# Fitting a helical minibinder to a bacterial TPM domain

How does a helix grip a surface that is both greasy and charged? On this site of a bacterial TPM domain-containing protein, the strands displayed valine, methionine and tyrosine beside arginine and glutamate. A binder had to cover the nonpolar side chains while leaving the charges with water or a suitable partner.

The target sequence: MKLFLFFFSLGLLPFPLQAGENPRVRNLRDLPAFRVLVEHLTPDARQAGISEEAIESQVRANFRKFLPHISLEEREGPSIYIRIVLHKRKAEDLYYGMIGLSIDRPVMVLSSKGDFPTLSQVWERTAVFSGRDPLLGVFEILARLLNQLIEDLKAANPPPR

The starting 82-residue minibinder: SKEELEEQKTVLEFLIEDGKEVLEKVEGEDKRKLERIIEMLKAMLVTVERMLKGGDPWSFQFDHEDFREKIEGAIEFIRKLQ

Co-folded model of the target and the binder:
């Protein structure tokens, strides 16, 4: 009868929409497995004591604790990509740079000449760093970025029911 | 957040300072490229400073991917020239 006129005049929709689902969260649906990829570290990052092995161990530890059903042993498919770029200032024990954490996943590109698969970055967070203890500071930032990713993965993949 | 913007400001300031120091030591094509990189970093610093003052978020919105690529490239180029 007049039920929909009531919704339109208030700007309300007649169906329940989940407020605040971010497209970046939605793009993380149905990702049961990843490969972990660490970009080759800069010389200054290695000199600071940062290693690919330590980064991978941190990622695996966080996922084992909070998302243990997700496999990180894959060699193909979606990836967790970590990038750390550090520069040590000349003649000082002071570093600055950036840390990036991203998810790439296979997607299908729709094309009039035939659909094709590609890898797409569907989630990304970056942070900058400056300080005198890059080993501690970089891993603190990495932990924060991983917590953000894990929260978004949980939000995208809620438990059934 | 204000803390993240302050850190970005600090890193950009360090990077500009280090770039200017290298600029005094290089010539030719490397010098011209470094001049362009320093101008880019200064523009980015202006953007960050406006965001810290509560500027219009539509006009000065931070693009994390773009900043990451530009900072990474600047660090690598300047390091190579030192």
């Amino acid at each position: 009868m007049k039920l929909f006129l009531f919704f339109f005049s208030l700007g309300l929709l007649p169906f329940p929409l989940q407020a605040g689902e971010n497209p970046r969260v939605r793009n993380l649906r149905d990702l049961p497995a990843f490969r972990v990829l660490v970009e080759h570290l800069t010389p200054d990052a290695r000199q600071a004591g940062i290693s690919e092995e330590a980064i991978e161990s941190q990622v695996r530890a966080n996922f084992r604790k909070f998302l243990p059903h997700i496999s990180l042993e894959e060699r193909e498919g979606p990836s967790i990509y970590i990038r750390i770029v550090l520069h040590k200032r000349k003649a000082e024990d002071l570093y600055y740079g950036m840390i990036g954490l991203s998810i790439d996943r296979p997607v299908m590109v729709l094309s009039s000449k035939g659909d094709f698969p590609t890898l797409s970055q569907v989630w990304e967070r970056t942070a900058v760093f400056s300080g005198r203890d890059p080993l501690l500071g970089v891993f603190e930032i990495l932990a924060r970025l991983l917590n953000q990713l894990i929260e978004d993965l949980k939000a995208a993949n809620p438990p059934p029911r | 957040s204000k803390e993240e913007l302050e850190e970005q400001k600090t890193v950009l300031e360090f990077l500009i300072e280090d770039g200017k120091e290298v600029l005094e030591k290089v010539e030719g094509e490397d010098k011209r490229k470094l001049e362009r990189i320093i101008e880019m970093l200064k523009a980015m610093l202006v953007t960050v400073e406006r965001m810290l003052k509560g500027g219009d978020p539509w006009s000065f919105q931070f693009d994390h991917e773009d900043f990451r690529e530009k900072i990474e490239g600047a660090i690598e180029f300047i390091r190579k020239l030192q």

All structures and outcomes here came from computer predictions of the interface, and none was measured. Each mutant was made from the parent sequence, meaning the best design up to that point.

## Ile75→Val

The predicted verdict on this swap was detrimental. In the binder's third helix, Ile75 had rested against target Val85, Tyr96 and Gly97. Valine is one carbon smaller and may have filled that space less well, but the mutant could not be placed reliably, so its contacts remained unknown.

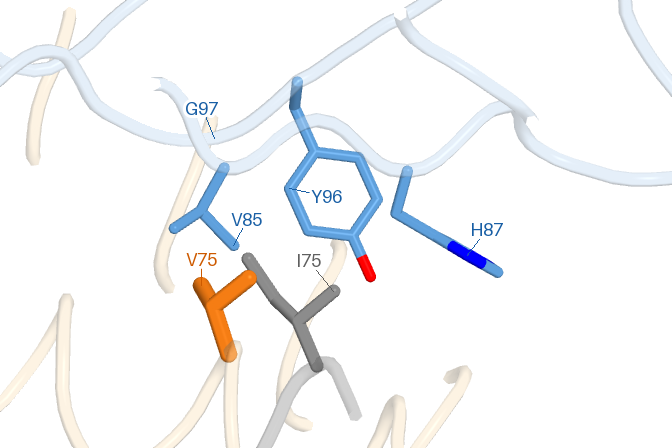
Binder Ile75→Val near target Val85, His87, Tyr96 and Gly97, with the old side chain gray, the new one orange and target residues blue. These views use one predicted model apiece and draw its polar contacts as dashes; some don't hold up in repeat predictions, and the text doesn't count them.

## Leu15→Met + Gln82→Ser

These swaps yielded a tighter predicted binder, which became the parent sequence. In the first helix, Met15 lay against target Tyr96, as leucine had. At the binder's tip, Ser82 kept a glancing contact with target His87 and added another with target Lys90. Flexible methionine may have fitted the ring better, but neither swap was tested alone.

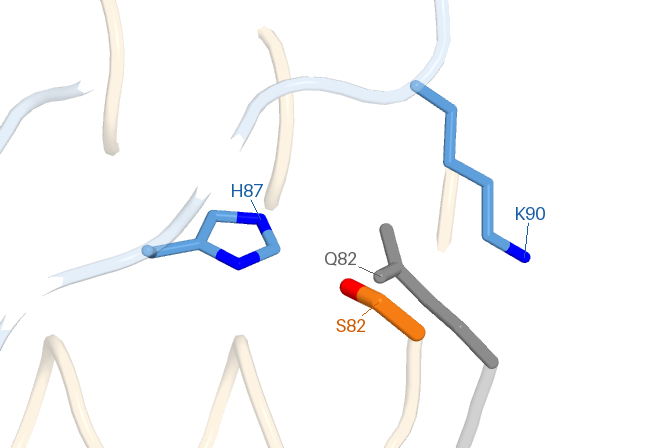
Binder Gln82→Ser beside target His87 and Lys90.

## Glu72→Tyr

Upon this swap, the complex was predicted to form more readily, and the mutant became the parent sequence. Tyr72, in the third helix, kept glutamate's contacts with target Val85 and Met98, leaned on target Arg83 and hydrogen-bonded to the backbone of target Gly100. Binder Glu69 also gained a salt bridge to target Arg83. Tyrosine probably suited this spot because its ring covered nonpolar surface while its hydroxyl reached a polar partner.

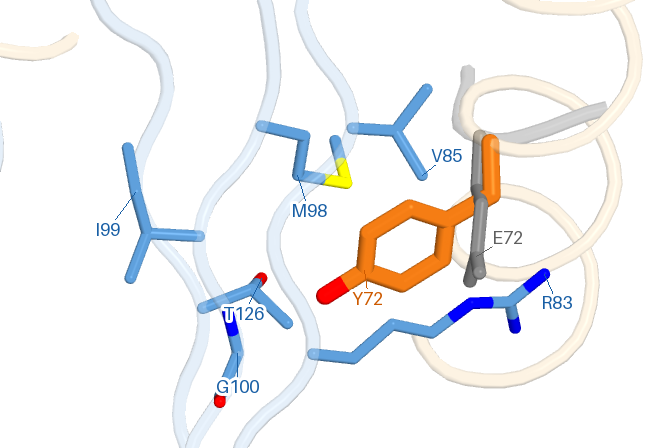
Binder Glu72→Tyr among target Arg83, Val85, Met98 and Gly100.

## Phe60→Gln + Glu69→Ala + Glu76→Phe

Against the parent sequence, this mutant ranked far lower for predicted binding. Ala69 gave up the salt bridge to target Arg83, Phe76 only grazed target Val85, and binder loop position 60 had no lasting contact either way. Binder Tyr72 also lost its bond to target Gly100. The missing polar contacts may have contributed.

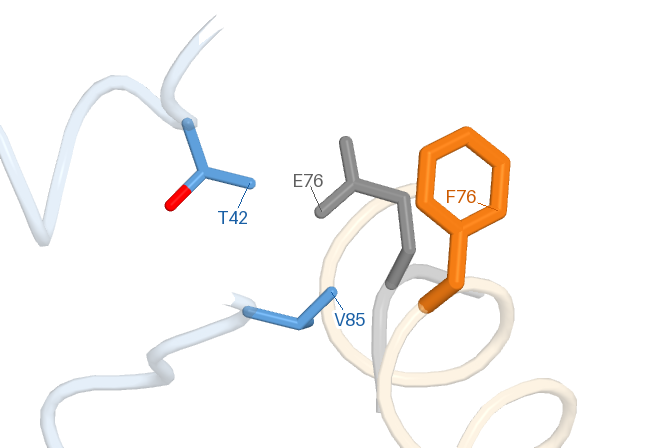
Binder Glu76→Phe near target Thr42 and Val85.

## Glu76→Asn + Ile78→Thr + Arg79→Tyr

The computed verdict on these third-helix swaps was strongly detrimental. Asn76 still only brushed the target, and Thr78 lost faint contacts with target His87 and Tyr96. Tyr79 stayed on target Pro43 and Asp44 but left His87. Binder Tyr72 switched its hydrogen bond from target Gly100 to Glu39, suggesting a disturbance beyond the swapped residues.

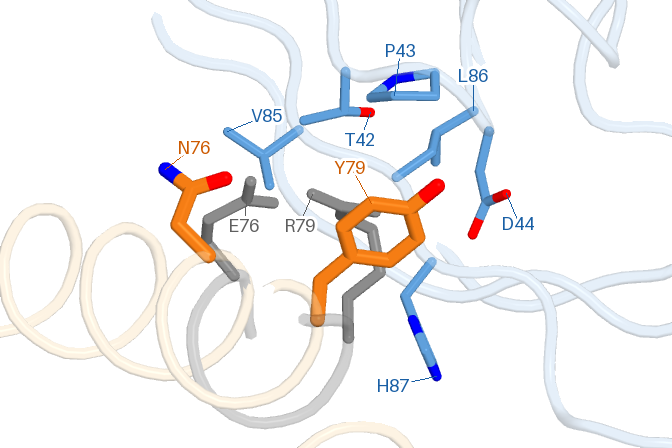
Binder Arg79→Tyr + Glu76→Asn near target Thr42, Pro43, Asp44, Val85 and His87.

## Phe14→Leu + Glu76→Lys + Arg79→Ala

Together, these swaps gave a tighter modelled binder and were carried forward. In the first helix, Leu14 retained contacts with target Arg89, Leu94 and Tyr96, though not Ser130. Lys76 settled onto target Thr42 and Val85 and formed a salt bridge with target Glu39, despite the like charge of nearby target Arg83. Ala79 touched only target His87. The charge reversal looked sensible, but the gain belonged to the trio.

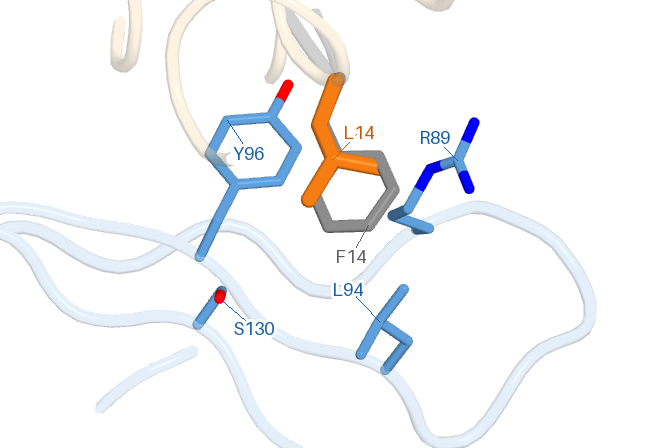
Binder Phe14→Leu beside target Arg89, Leu94, Tyr96 and Ser130.

## Glu7→Ala + Ile71→Val

With these swaps, the complex was expected to form about as readily, so the parent sequence stayed. Ala7, in the first helix, lost glutamate's hydrogen bonding to target Ser130 and only skimmed target Val128. Val71 reached target Met98 just as isoleucine had, apparently tolerating the lost carbon.

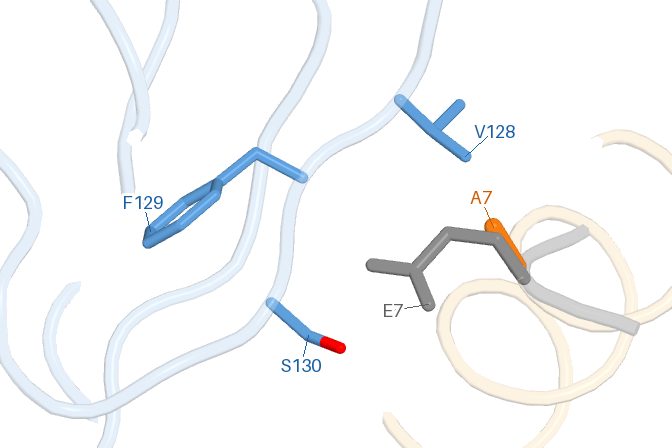
Binder Glu7→Ala near target Val128, Phe129 and Ser130.

## Glu7→Ala

On its own, this swap ranked about level with the parent sequence for predicted binding and was not kept. The bonding to target Ser130 vanished again, as did binder Gln8's contact with target Val128. Hydrogen bonds often add little when water can replace them, which may have applied here.

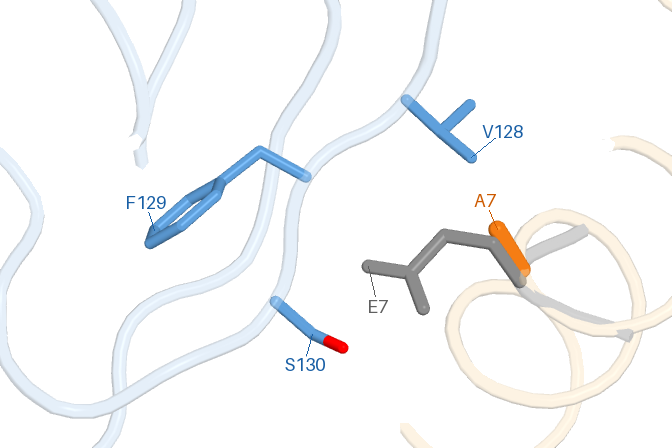
Binder Glu7→Ala with target Val128, Phe129 and Ser130 alongside.

## Val11→Ala

The prediction judged this swap detrimental. In the first helix, Val11 had spanned target Tyr96 and Val128. Alanine reached only the latter, and the binder shifted. New contacts, including a hydrogen bond from binder Asp18 to target His87, apparently could not repay the lost nonpolar packing.

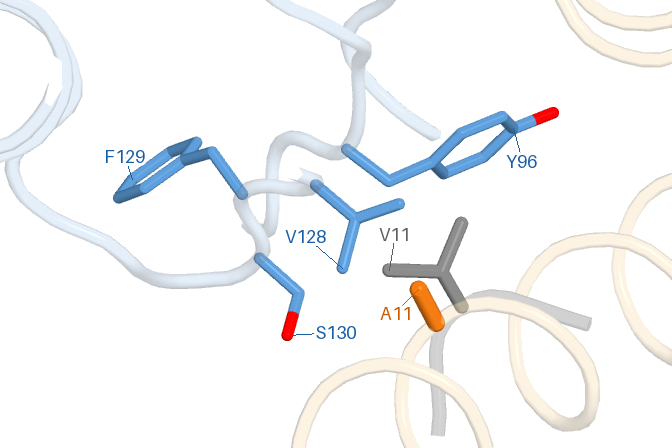
Binder Val11→Ala near target Tyr96, Val128, Phe129 and Ser130.

## His64→Asp

This swap yielded a binder predicted to be roughly equivalent to the parent sequence, which was retained. Neither side chain at this third-helix position engaged the target consistently, probably explaining why the added charge mattered little.

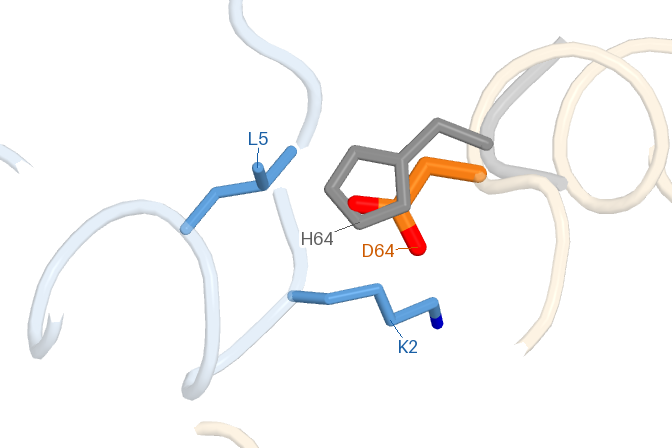
Binder His64→Asp with target Lys2 and Leu5.

## Arg68→Ala

After this swap, the modelled complex formed about as readily, leaving the parent sequence unchanged. Ala68, in the third helix, lost arginine's salt bridge to target Glu124 but still met target Met98 and Thr126. The bridge may have earned little more than it cost to immobilize a long side chain.

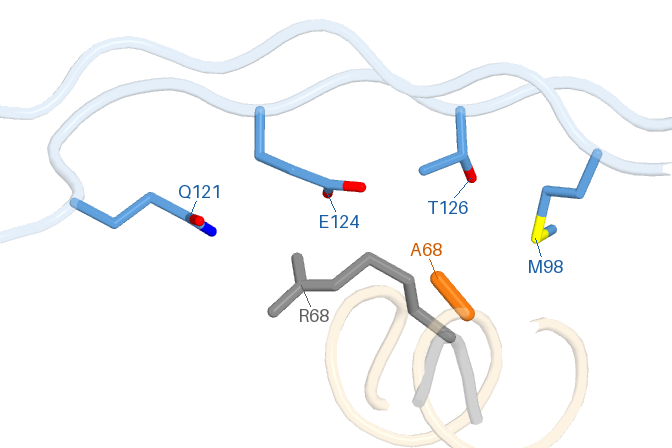
Binder Arg68→Ala near target Met98, Gln121, Glu124 and Thr126.

## Lys76→Gln

Compared with the parent sequence, this mutant ranked about equally for computed binding and was set aside. Gln76 kept contact with target Val85 but lost target Thr42 and the salt bridge to target Glu39. It also removed a positive charge near target Arg83, so lost attraction and relieved repulsion may have cancelled.

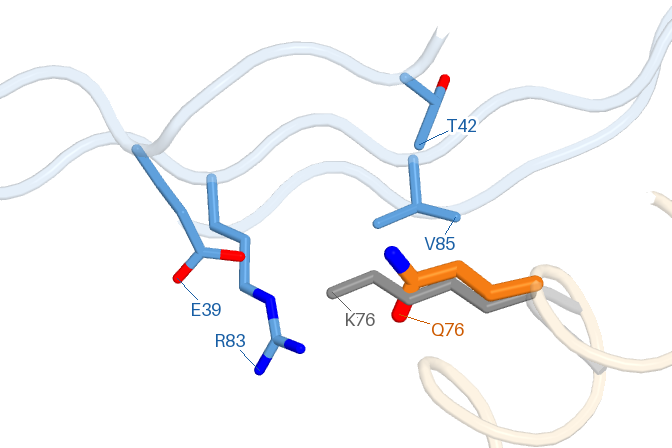
Binder Lys76→Gln among target Glu39, Thr42, Arg83 and Val85.

## Leu14→Arg + Ala79→Ile

This pair was scored as strongly detrimental to predicted binding. Arg14 lost contact with target Leu94 and brought a positive charge up against target Arg89. The bulkier Ile79 added a contact with target Thr42, while binder Tyr72 lost its bond to target Gly100. Repulsion was a plausible cause, though the swaps were not separated.

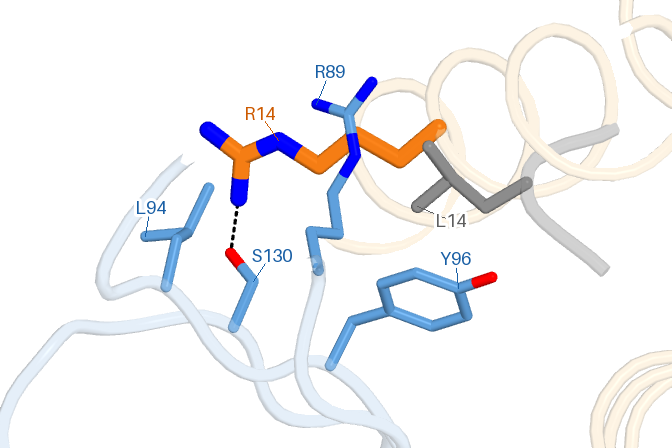
Binder Leu14→Arg beside target Arg89, Leu94, Tyr96 and Ser130.

## Glu7→Lys + Glu17→Asp + Ile78→Val

Applied to the parent sequence, these swaps produced a looser predicted binder. Lys7 left target Val128 and Ser130 and sat near the like-charged target Arg144. The shorter Asp17 lost the salt bridge to target Arg89, while Val78 remained marginal. Since alanine had been tolerated at binder position 7, the new repulsion or the broken bridge seemed likelier causes than the lost hydrogen bonds.

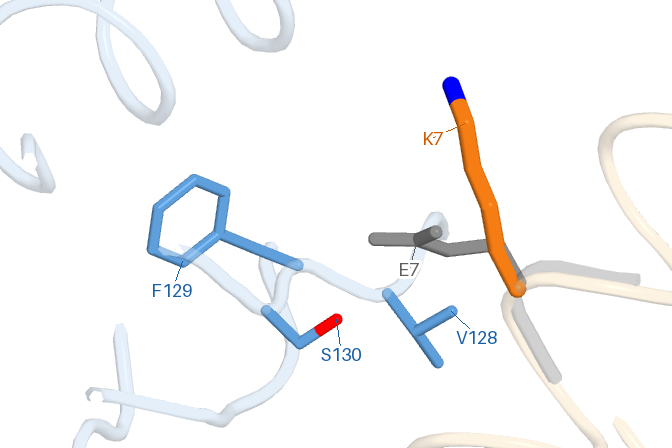
Binder Glu7→Lys near target Val128, Phe129 and Ser130.

## Glu7→Thr + Ile75→Val

Upon these swaps, the complex was predicted to form far less readily. Thr7 touched target Val128 without bonding to target Ser130. Val75 kept isoleucine's neighbors, but binder Tyr72 lost its bond to target Gly100. The earlier result for valine alone pointed toward position 75, although its contacts did not explain so large a drop.

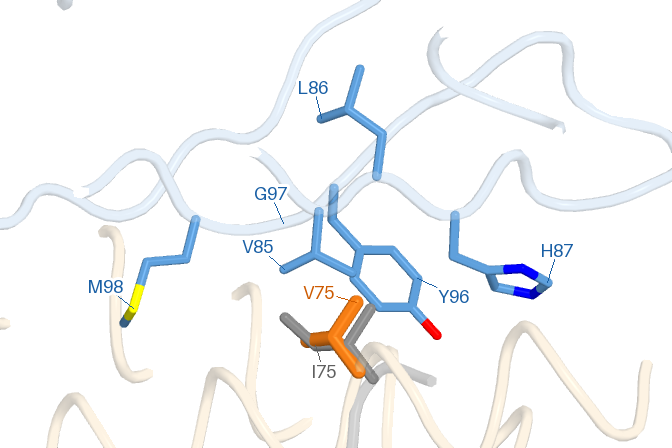
Binder Ile75→Val near target Val85, Tyr96, Gly97 and Met98.

## Glu7→Asp + Asp18→Ile + Lys76→Arg

Benchmarked against the parent sequence, this mutant ranked far lower for modelled binding. In the first helix, Ile18 still touched target Arg89 and Tyr96 but could not reproduce aspartate's salt bridge and hydrogen bond to them. Asp7 made only faint contacts, and Arg76 made no stable ones. The binder shifted, and its Val11 and Met15 came off target Tyr96, so the damage appeared widespread.

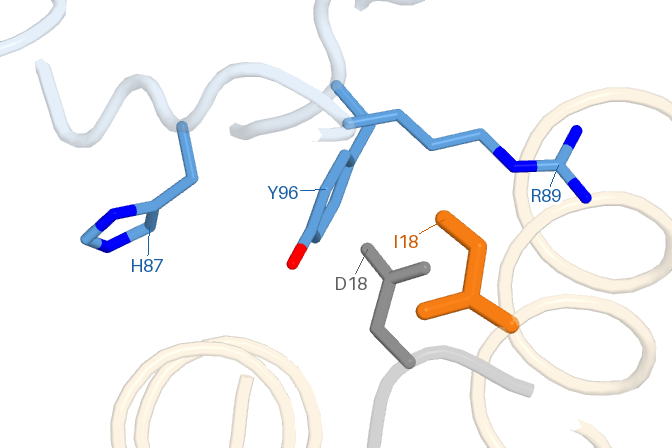
Binder Asp18→Ile beside target His87, Arg89 and Tyr96.

## Leu15→Met + Gln82→Ser + Glu72→Tyr + Phe14→Leu + Glu76→Lys + Arg79→Ala

The best design carried these six swaps. It ranked far above the start for predicted binding, with a confidently modelled interface.

Its sequence: SKEELEEQKTVLELMIEDGKEVLEKVEGEDKRKLERIIEMLKAMLVTVERMLKGGDPWSFQFDHEDFREKIYGAIKFIAKLS

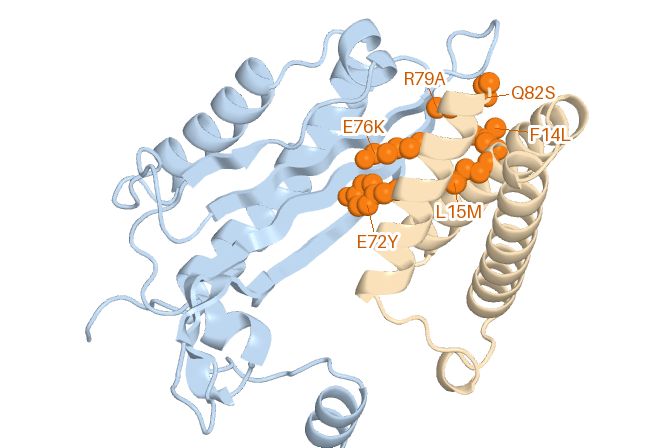
The whole final complex, with the target pale blue, the binder pale orange and side chains that differ from the start as orange spheres.

## What this target wanted from a binder

The predictions favored a well-filled nonpolar center, with binder Val11, Leu14, Met15 and Ile75 gathered around target Tyr96. Beside it, they favored tyrosine at binder position 72, covering target Val85 and Met98 and bonding to the backbone of target Gly100. That was the only gain traced to a single swap.

Around this center, the best design placed acids opposite arginines: binder Glu17 and Asp18 faced target Arg89, and binder Glu69 faced target Arg83. Mutants that broke these pairs fared worse, though each also carried other swaps. Binder positions 7 and 68 tolerated alanine, 64 aspartate and 76 glutamine, so not every polar contact was needed.

The predictions argued most clearly against shrinking binder Val11 or Ile75. More tentatively, they disfavored positive charges facing target Arg89 or Arg144, and combinations that pulled binder Tyr72 from its backbone partner.